# Substitutions in a minibinder against a Phascolarctobacterium DUF2520 protein

The target is a DUF2520 domain-containing protein from Phascolarctobacterium.

Target sequence: MKVGIIGGGRVGSRLAASLREAGVLAGITAASEQHSAQLAQQFGVSVTDNAKLWQAADVLLLTVPDRLIGTVAEELAQSVIPAAKVVLHVSGSVGLEPLAPLTQLGAHVGSLHPLQSFAGGNTQLAGVYMALDGDSEAQDAGKKLVELFGGKAFSVPAEERAAYHAAACICSNYAVAVEAMAVQLMARWTGSNEAAWEALLPLFKGTAANLQATQNPAAVLTGPIARGDVCTVAKHLAALPAAVIPAYCSLGLATTSLALANGTIDENAADELRNLLGGYYG

Starting binder sequence: SPDLEAFRRLDRLRETIERIRRRNGDEEDIRIAYRVYKIWVLRRLRRFIRRNRLSPELQRLIDRLTRLLDRIDQGFSDEFVRTFERFLRALARR

Co-folded model of the target and the binder:
Amino acid sequence: MKVGIIGGGRVGSRLAASLREAGVLAGITAASEQHSAQLAQQFGVSVTDNAKLWQAADVLLLTVPDRLIGTVAEELAQSVIPAAKVVLHVSGSVGLEPLAPLTQLGAHVGSLHPLQSFAGGNTQLAGVYMALDGDSEAQDAGKKLVELFGGKAFSVPAEERAAYHAAACICSNYAVAVEAMAVQLMARWTGSNEAAWEALLPLFKGTAANLQATQNPAAVLTGPIARGDVCTVAKHLAALPAAVIPAYCSLGLATTSLALANGTIDENAADELRNLLGGYYG
Amino acid sequence: SPDLEAFRRLDRLRETIERIRRRNGDEEDIRIAYRVYKIWVLRRLRRFIRRNRLSPELQRLIDRLTRLLDRIDQGFSDEFVRTFERFLRALARR
């Protein structure tokens, strides 16, 4: 099995490194000839254009930005000879419709989405769950790739993709938003956003370590909601800027449900917290 | 109606604050809770006024509630509670 990558960004480069180490990388290309040549030199491969990569590979990974998946598929379809290939994009949000031009060439289309953030640094693939979609040929090739990456495959049907991707966004993107909100509040006392993050970082790292050490995130919950302390929550609401209140209350309601399920508060305490936090919404 | 349900939720918050006060509330903590309640009722009333045509009855009830909320740090007067109940009934008739 030979694997080609179209897209030289963070995801494409990281996957190419693992495929080269496994001895199965056919090539990697980018948007410009200069960038493609640099990648070819970096990874020790000779294929530098998409049509040649199509011919050389059994499986193609499209790691381009979501908005370009369809453009790349259409351009490729107009420049290559029909062949039975597997073509996988790596988007968590985009369905398979943009790959339709390649199915007319005999390709089996699908997706392989690593449940991982590629925003910076070296990205760990070992142990990462990777969501698969597509026909049986695409999923079989995807499972082989997941094994090569050291990951864990699971299937996400097309009609469930939106909910799947929302869960990933909550886990990753919204966590960043919550930390940014904490930074903006803390900056008042530290003098800058940079100093605020430095001050909060040990707390964040400690929370992450506690979550890593458990199979049940609810078990690490602390704070006034976990204790049923309605008055402390009211003090927070009175002290916070108006812009923060909607997010605080939404998170507080979710936290109340978690504390109740965890058994640290009873139904009476949960009702009191819900009446306080829910009073903002209408 | 969404408006009626929103104001019913705020009335449950009033009842919750009163239960906490009777149970063993610190005076300053309860005063802070009254302030949160006032801010949220006024916010919801402003949204309601902006989005709805007010009958004379509703306009008078809202004016009275707003005036009574100025004294909320002293607690929920009987007049406030009765006026809020009348406001809920007027909303329910819409």
């Amino acid at each position: 099995m030979k694997v080609g990558i179209i897209g030289g960004g963070r995801v494409g480069s990281r996957l190419a490194a693992s495929l080269r180490e496994a001895g199965v990388l056919a090539g990697i290309t980018a948007a410009s000839e200069q960038h493609s040549a640099q990648l070819a030199q970096q990874f020790g491969v000779s294929v530098t254009d998409n049509a040649k990569l199509w011919q050389a590979a059994d499986v193609l990974l499209l790691t381009v930005p979501d908005r370009l998946i369809g453009t790349v598929a259409e351009e490729l379809a107009q420049s290559v000879i029909p062949a039975a290939k597997v073509v996988l994009h790596v988007s968590g949000s985009v369905g398979l419709e943009p790959l339709a031009p390649l199915t007319q060439l005999g390709a089996h289309v699908g997706s392989l989405h690593p449940l991982q953030s590629f925003a910076g640094g070296n990205t760990q693939l070992a142990g990462v769950y990777m969501a698969l979609d597509g026909d049986s040929e695409a999923q079989d090739a995807g499972k082989k790739l997941v094994e090569l990456f050291g990951g864990k495959a699971f299937s996400v049907p097309a009609e469930e993709r939106a909910a799947y991707h929302a869960a990933a966004c909550i886990c990753s993107n919204y966590a960043v938003a919550v930390e940014a909100m904490a930074v903006q509040l803390m900056a008042r006392w530290t003098g800058s956003n940079e100093a605020a993050w430095e001050a909060l970082l040990p707390l964040f790292k400690g929370t992450a370590a506690n979550l890593q050490a458990t199979q049940n995130p609810a078990a690490v919950l602390t704070g006034p909601i976990a204790r049923g302390d309605v008055c402390t929550v009211a003090k927070h609401l009175a002290a916070l800027p108006a812009a923060v209140i909607p997010a605080y209350c939404s998170l507080g309601l979710a936290t109340t449900s978690l504390a109740l399920a965890n058994g640290t508060i009873d139904e009476n305490a949960a009702d009191e917290l819900r009446n306080l936090l829910g009073g903002y919404y209408g | 109606s969404p408006d009626l349900e929103a104001f019913r939720r705020l009335d449950r918050l009033r009842e919750t604050i009163e239960r906490i006060r009777r149970r063993n509330g610190d005076e300053e903590d309860i005063r802070i809770a009254y302030r949160v309640y006032k801010i949220w009722v006024l916010r919801r009333l402003r949204r309601f006024i902006r989005r709805n045509r007010l009958s004379p009855e509703l306009q008078r009830l809202i004016d009275r509630l707003t005036r009574l909320l100025d004294r909320i740090d002293q607690g929920f007067s009987d007049e406030f509670v009765r006026t809020f109940e009348r406001f809920l009934r007027a909303l329910a008739r819409r």

All structures and outcomes here are computed predictions, not laboratory measurements.

## D29N, I32V and R43K

If this variant is tested, it should come out behind the parent sequence, meaning the best design so far, here the starting binder. All three substitutions lie in the binder's second helix. N29 trades a salt bridge to target K235 for a hydrogen bond, while V32 keeps touching K235 and adds target A234. R43 hydrogen-bonds to the backbone of target Y280, whereas K43 only grazes that residue. Either weakened polar contact could explain the setback.

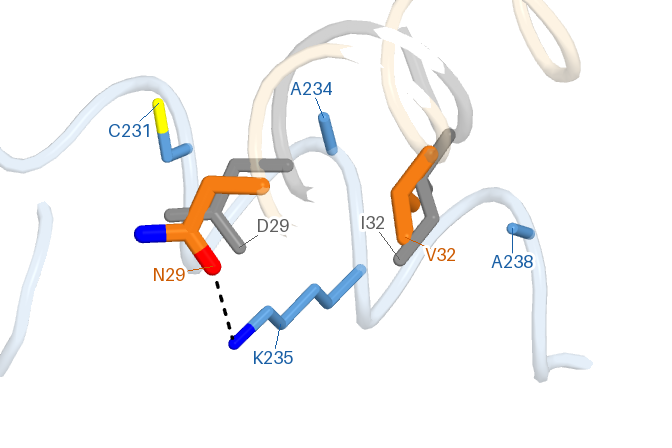
Binder substitutions I32V and D29N near target C231, A234, K235 and A238, with old side chains gray, new ones orange and target residues blue. Here and below, any dashes link polar atoms that lie close in one sampled model; the text goes by what most predictions agree on, which may be fewer bonds.

## R23Y, D29W and R47L

The interface after these substitutions is predicted to be far less stable. Y23 hydrogen-bonds to target E272, and W29 rests against target C231, but neither carries a charge, so the salt bridges to E272 and K235 both disappear. L47 gives up only a marginal contact. Losing the two charge pairs is the likeliest cause.

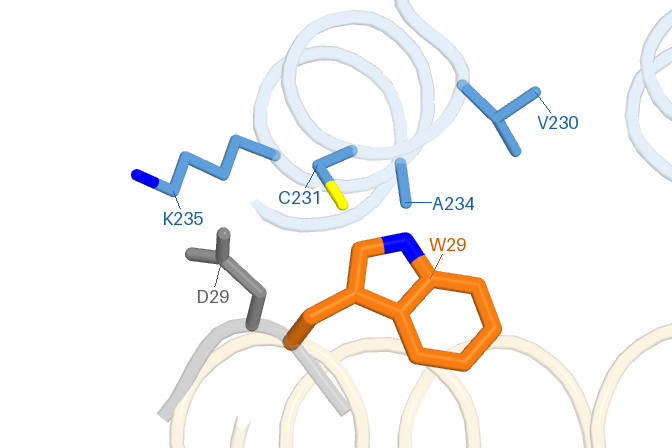
Binder D29W beside target V230, C231, A234 and K235.

## R9A, R12K and R44Y

Should these substitutions be adopted, the target is expected to be held more weakly. Binder positions 9 and 12 have little contact before or after. Y44 gains a good deal, lying against target G279, Y280 and G282 and hydrogen-bonding to both glycine backbones. However, binder L10 leaves G279 and R43 loses its bond to Y280, so the tyrosine may be displacing useful contacts.

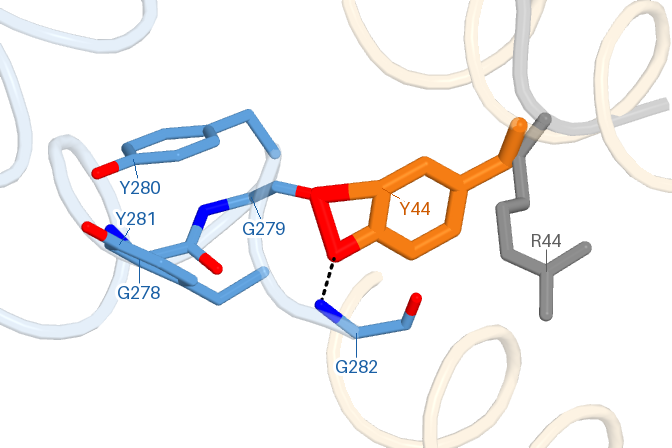
Binder R44Y beside target G278 through G282.

## A33D, R43L and R47I

This variant is modelled as a severely compromised binder, with no reliable placement on the target. D33 puts a charge where the parent sequence approaches the nonpolar target A234, and leucine cannot make the side-chain hydrogen bond that R43 gives to target Y280. Both are plausible liabilities, but without a dependable structure the cause remains open.

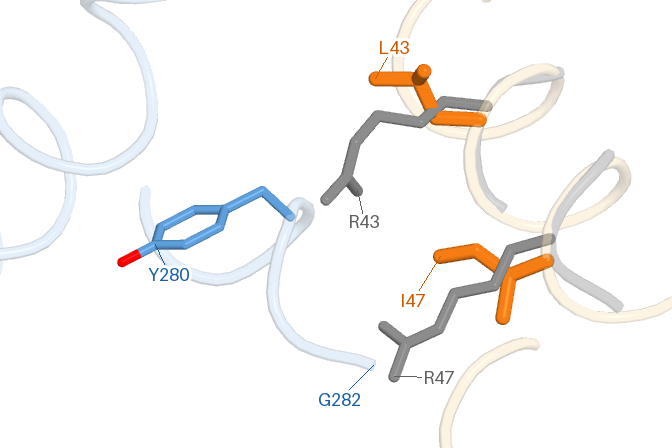
Binder R43L and R47I with target Y280 and G282.

## R9P, R12K and L13P

If tested, this variant should fall far behind the parent sequence. Its position on the target is again uncertain. Proline lacks the backbone NH that a helix needs, so two prolines probably disrupt the binder's first helix. L13P also removes a side chain that sits against target N275 and L276.

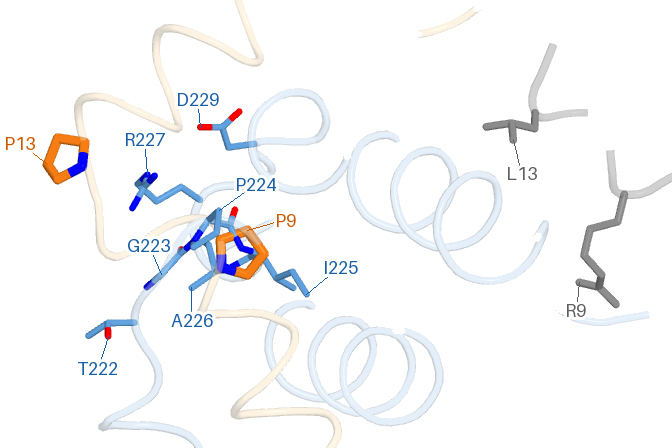
Binder R9P and L13P, with the variant laid onto the earlier design's pose and target T222 through R227 and D229 drawn.

## L10T, R12S and L13F

The predicted interface is much less stable with these substitutions, and no trustworthy binding arrangement emerges. In the parent sequence, L10 covers target G279 and L13 meets target N275 and L276. Threonine is smaller and more polar than leucine, and phenylalanine is bulkier, so either could spoil the fit.

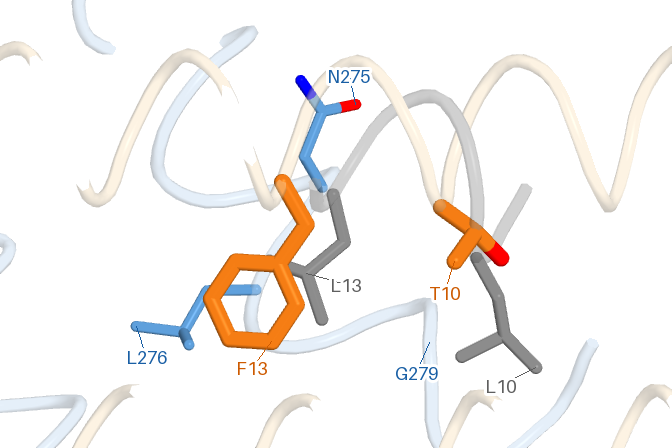
Binder L13F and L10T with target N275, L276 and G279.

## A33L, W40F and R43H

With these substitutions, the target is predicted to be held more tightly. L33 settles against target A234, which alanine scarcely reaches, and binder I32 and V36 join it there. F40 keeps the tryptophan's contacts with target L237, G279 and Y280, trading C249 and L276 for I245. H43 still lies against Y280 and hydrogen-bonds to it, though no longer to its backbone.

The smaller ring at 40 and the longer side chain at 33 may seat the second helix better, but their contributions cannot be separated. All three substitutions carry forward into a new parent sequence.

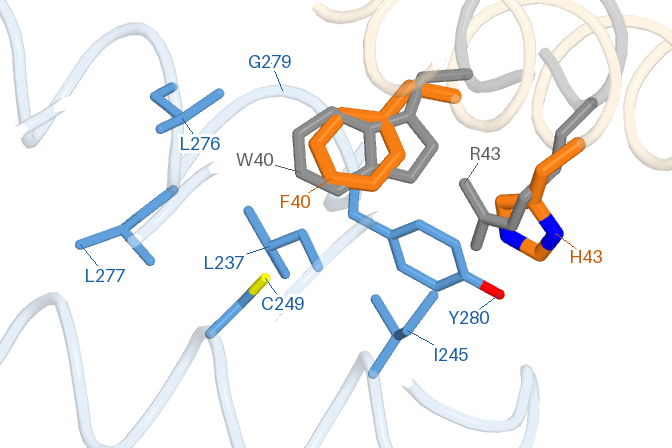
Binder W40F and R43H among target L237, I245, C249, L276, L277, G279 and Y280.

## I20E, L33M and F40L

This variant behaves in the prediction as a much poorer binder. I20 lies against target V230 and E272, whereas E20 makes no lasting contact, perhaps because E272 repels it. M33 moves from target A234 to C231, and L40 no longer reaches target L237 or I245. Binder R19 takes over the E272 salt bridge from R23, which apparently cannot offset so much lost nonpolar contact.

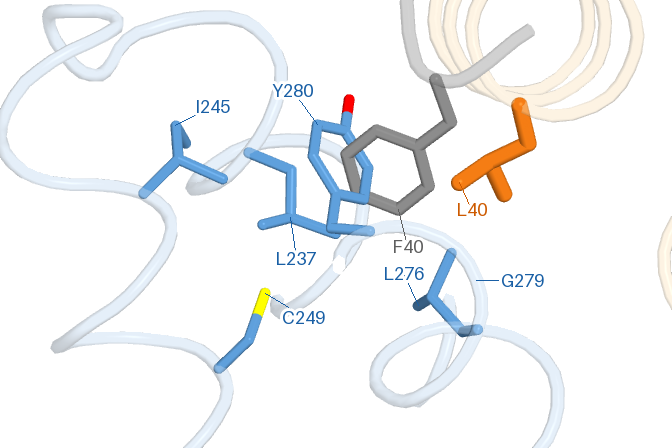
Binder F40L among target L237, I245, C249, L276, G279 and Y280.

## F40I, H43R and L68I

In a test, this variant would be expected to trail the parent sequence by a wide margin. The binder shifts on the target. I40 gains target L276 but, like L40, loses L237 and I245, suggesting that this site needs an aromatic ring's reach. R43 bonds to the backbone of target Y280 without packing against it, and position 68 stays out of contact.

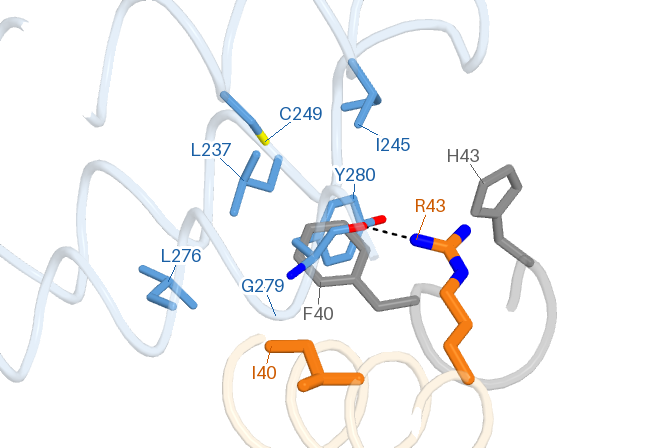
Binder F40I and H43R with target L237, I245, C249, L276, G279 and Y280.

## R12N, T16Q and R23Y

The modelled interface becomes far less stable. Q16 keeps the hydrogen bond to target N275 and adds one to the backbone of target E272, while N12 sheds only a faint contact. Y23, however, loses the E272 salt bridge. Binder I20 also leaves E272, and F40 leaves target I245. Both variants containing R23Y fare badly, which points to that charge pair without isolating it.

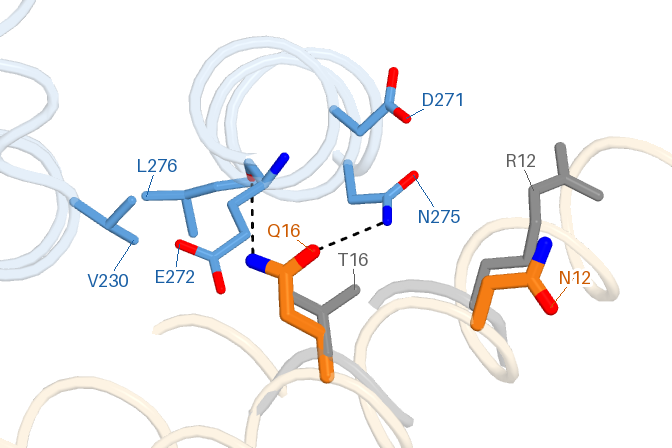
Binder T16Q and R12N near target V230, D271, E272, N275 and L276.

## E15R, H43R and R44Q

Should these substitutions be adopted, the target is expected to be held about as tightly as before. Position 15 makes no stable contact, and Q44, like R44, only brushes the target's C-terminus. R43 lies against target Y280 and hydrogen-bonds to it, backbone included. Arginine therefore seems acceptable here, making F40I the stronger suspect in the earlier variant containing H43R. The parent sequence is retained.

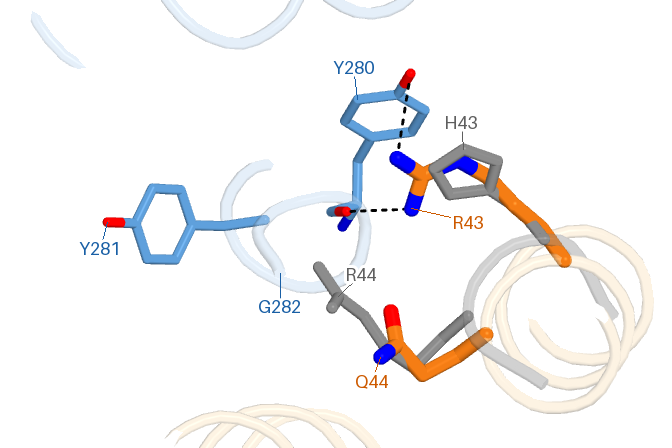
Binder H43R and R44Q beside target Y280, Y281 and G282.

## I39R, R44A and R47K

This variant is predicted to be an improved binder. I39 hardly reaches target A238, but R39 lies along target I245 and hydrogen-bonds to the backbones of L237 and L240. Arginine suits such a spot, where a helix gives way to a loop and can leave carbonyl oxygens exposed.

A44 and K47 both meet target Y281, and K47 bonds to the backbone of G282. Binder D3 and A6 also close around Y281, so shortening residue 44 may make room for that ring. No single substitution can claim the gain, and all three enter the parent sequence.

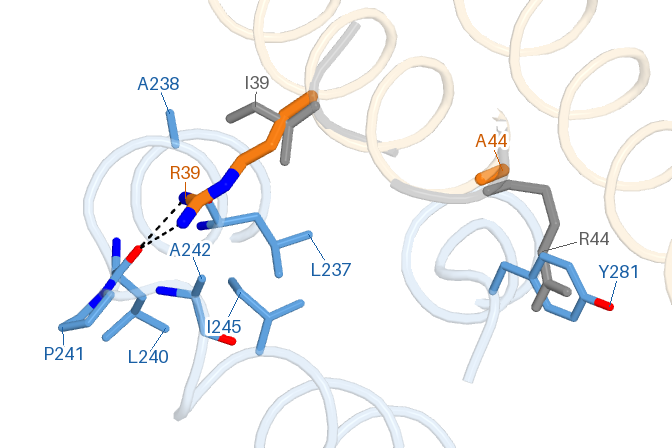
Binder I39R and R44A with target L237, A238, L240, P241, A242, I245 and Y281.

## A6E, R19H and L33Q

If this variant is tested, it should rank far below the parent sequence. E6 loosens the contact that alanine makes with target Y281, and binder D3 and H43 lose that ring too. Polar Q33 only skims target A234, while position 19 remains peripheral. The likely cost is weaker packing at two separate patches.

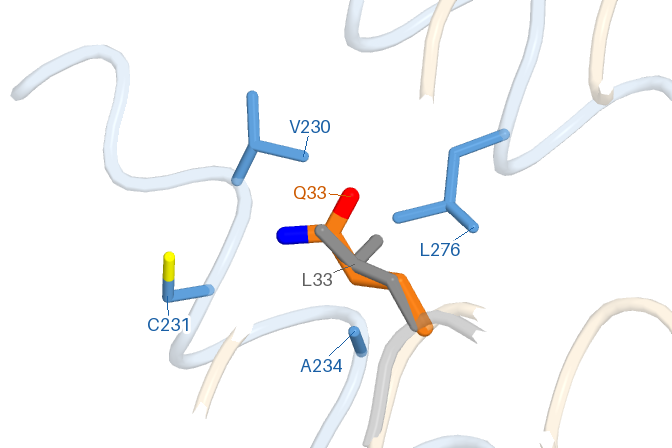
Binder L33Q near target V230, C231, A234 and L276.

## L33V, A44L and R51I

The interface after these substitutions is predicted to be less stable. V33 still touches target A234. L44, however, meets target G282 instead of Y281, and I51 cannot supply the hydrogen bond that R51 makes to Y281. Binder D3 and A6 lose the tyrosine as well, suggesting that the cluster around it has come apart.

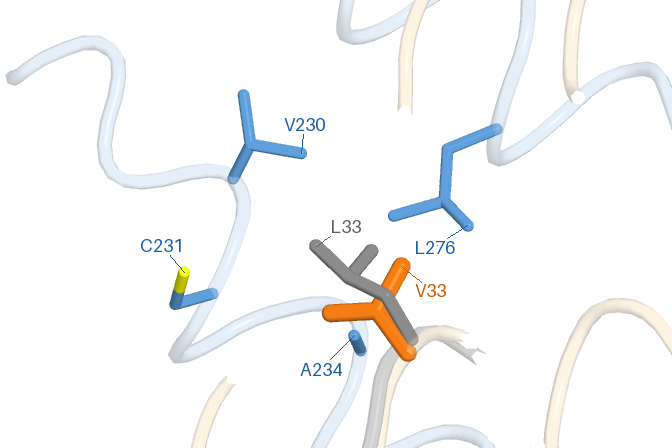
Binder L33V near target V230, C231, A234 and L276.

## The best design and what the target favors

The best design carries A33L, I39R, W40F, R43H, R44A and R47K. It has a confidently modelled interface and is predicted to bind far better than the starting binder.

Final binder sequence: SPDLEAFRRLDRLRETIERIRRRNGDEEDIRILYRVYKRFVLHALRKFIRRNRLSPELQRLIDRLTRLLDRIDQGFSDEFVRTFERFLRALARR

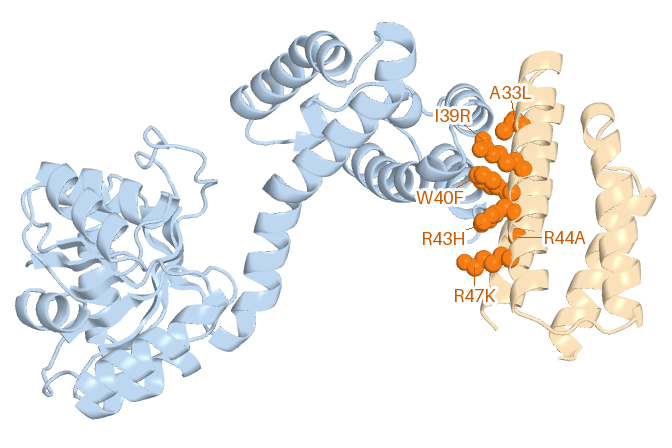
The final complex, with the target pale blue, the binder pale orange and side chains that differ from the start shown as orange spheres.

Although the substitutions always come in groups, the predictions favor a nonpolar center. Binder L10, L13 and I20 cover target G279, L276 and V230, while I32, L33 and V36 gather around target A234. Position 40 favors an aromatic ring, with phenylalanine reaching target L237 and I245.

Around this center, they favor salt bridges from binder R23 to target E272 and from D29 to K235. Hydrogen bonds run from binder T16 to target N275, from R39 to the target backbone, and from histidine or arginine at 43 to Y280. Target Y281 appears best accommodated by small alanines at binder positions 6 and 44, with D3, K47 and R51 nearby.

The predictions argue against prolines in the first helix, neutralizing the salt bridges, polar side chains at 10, 20 or 33, leucine or isoleucine at 40, and crowding target Y281.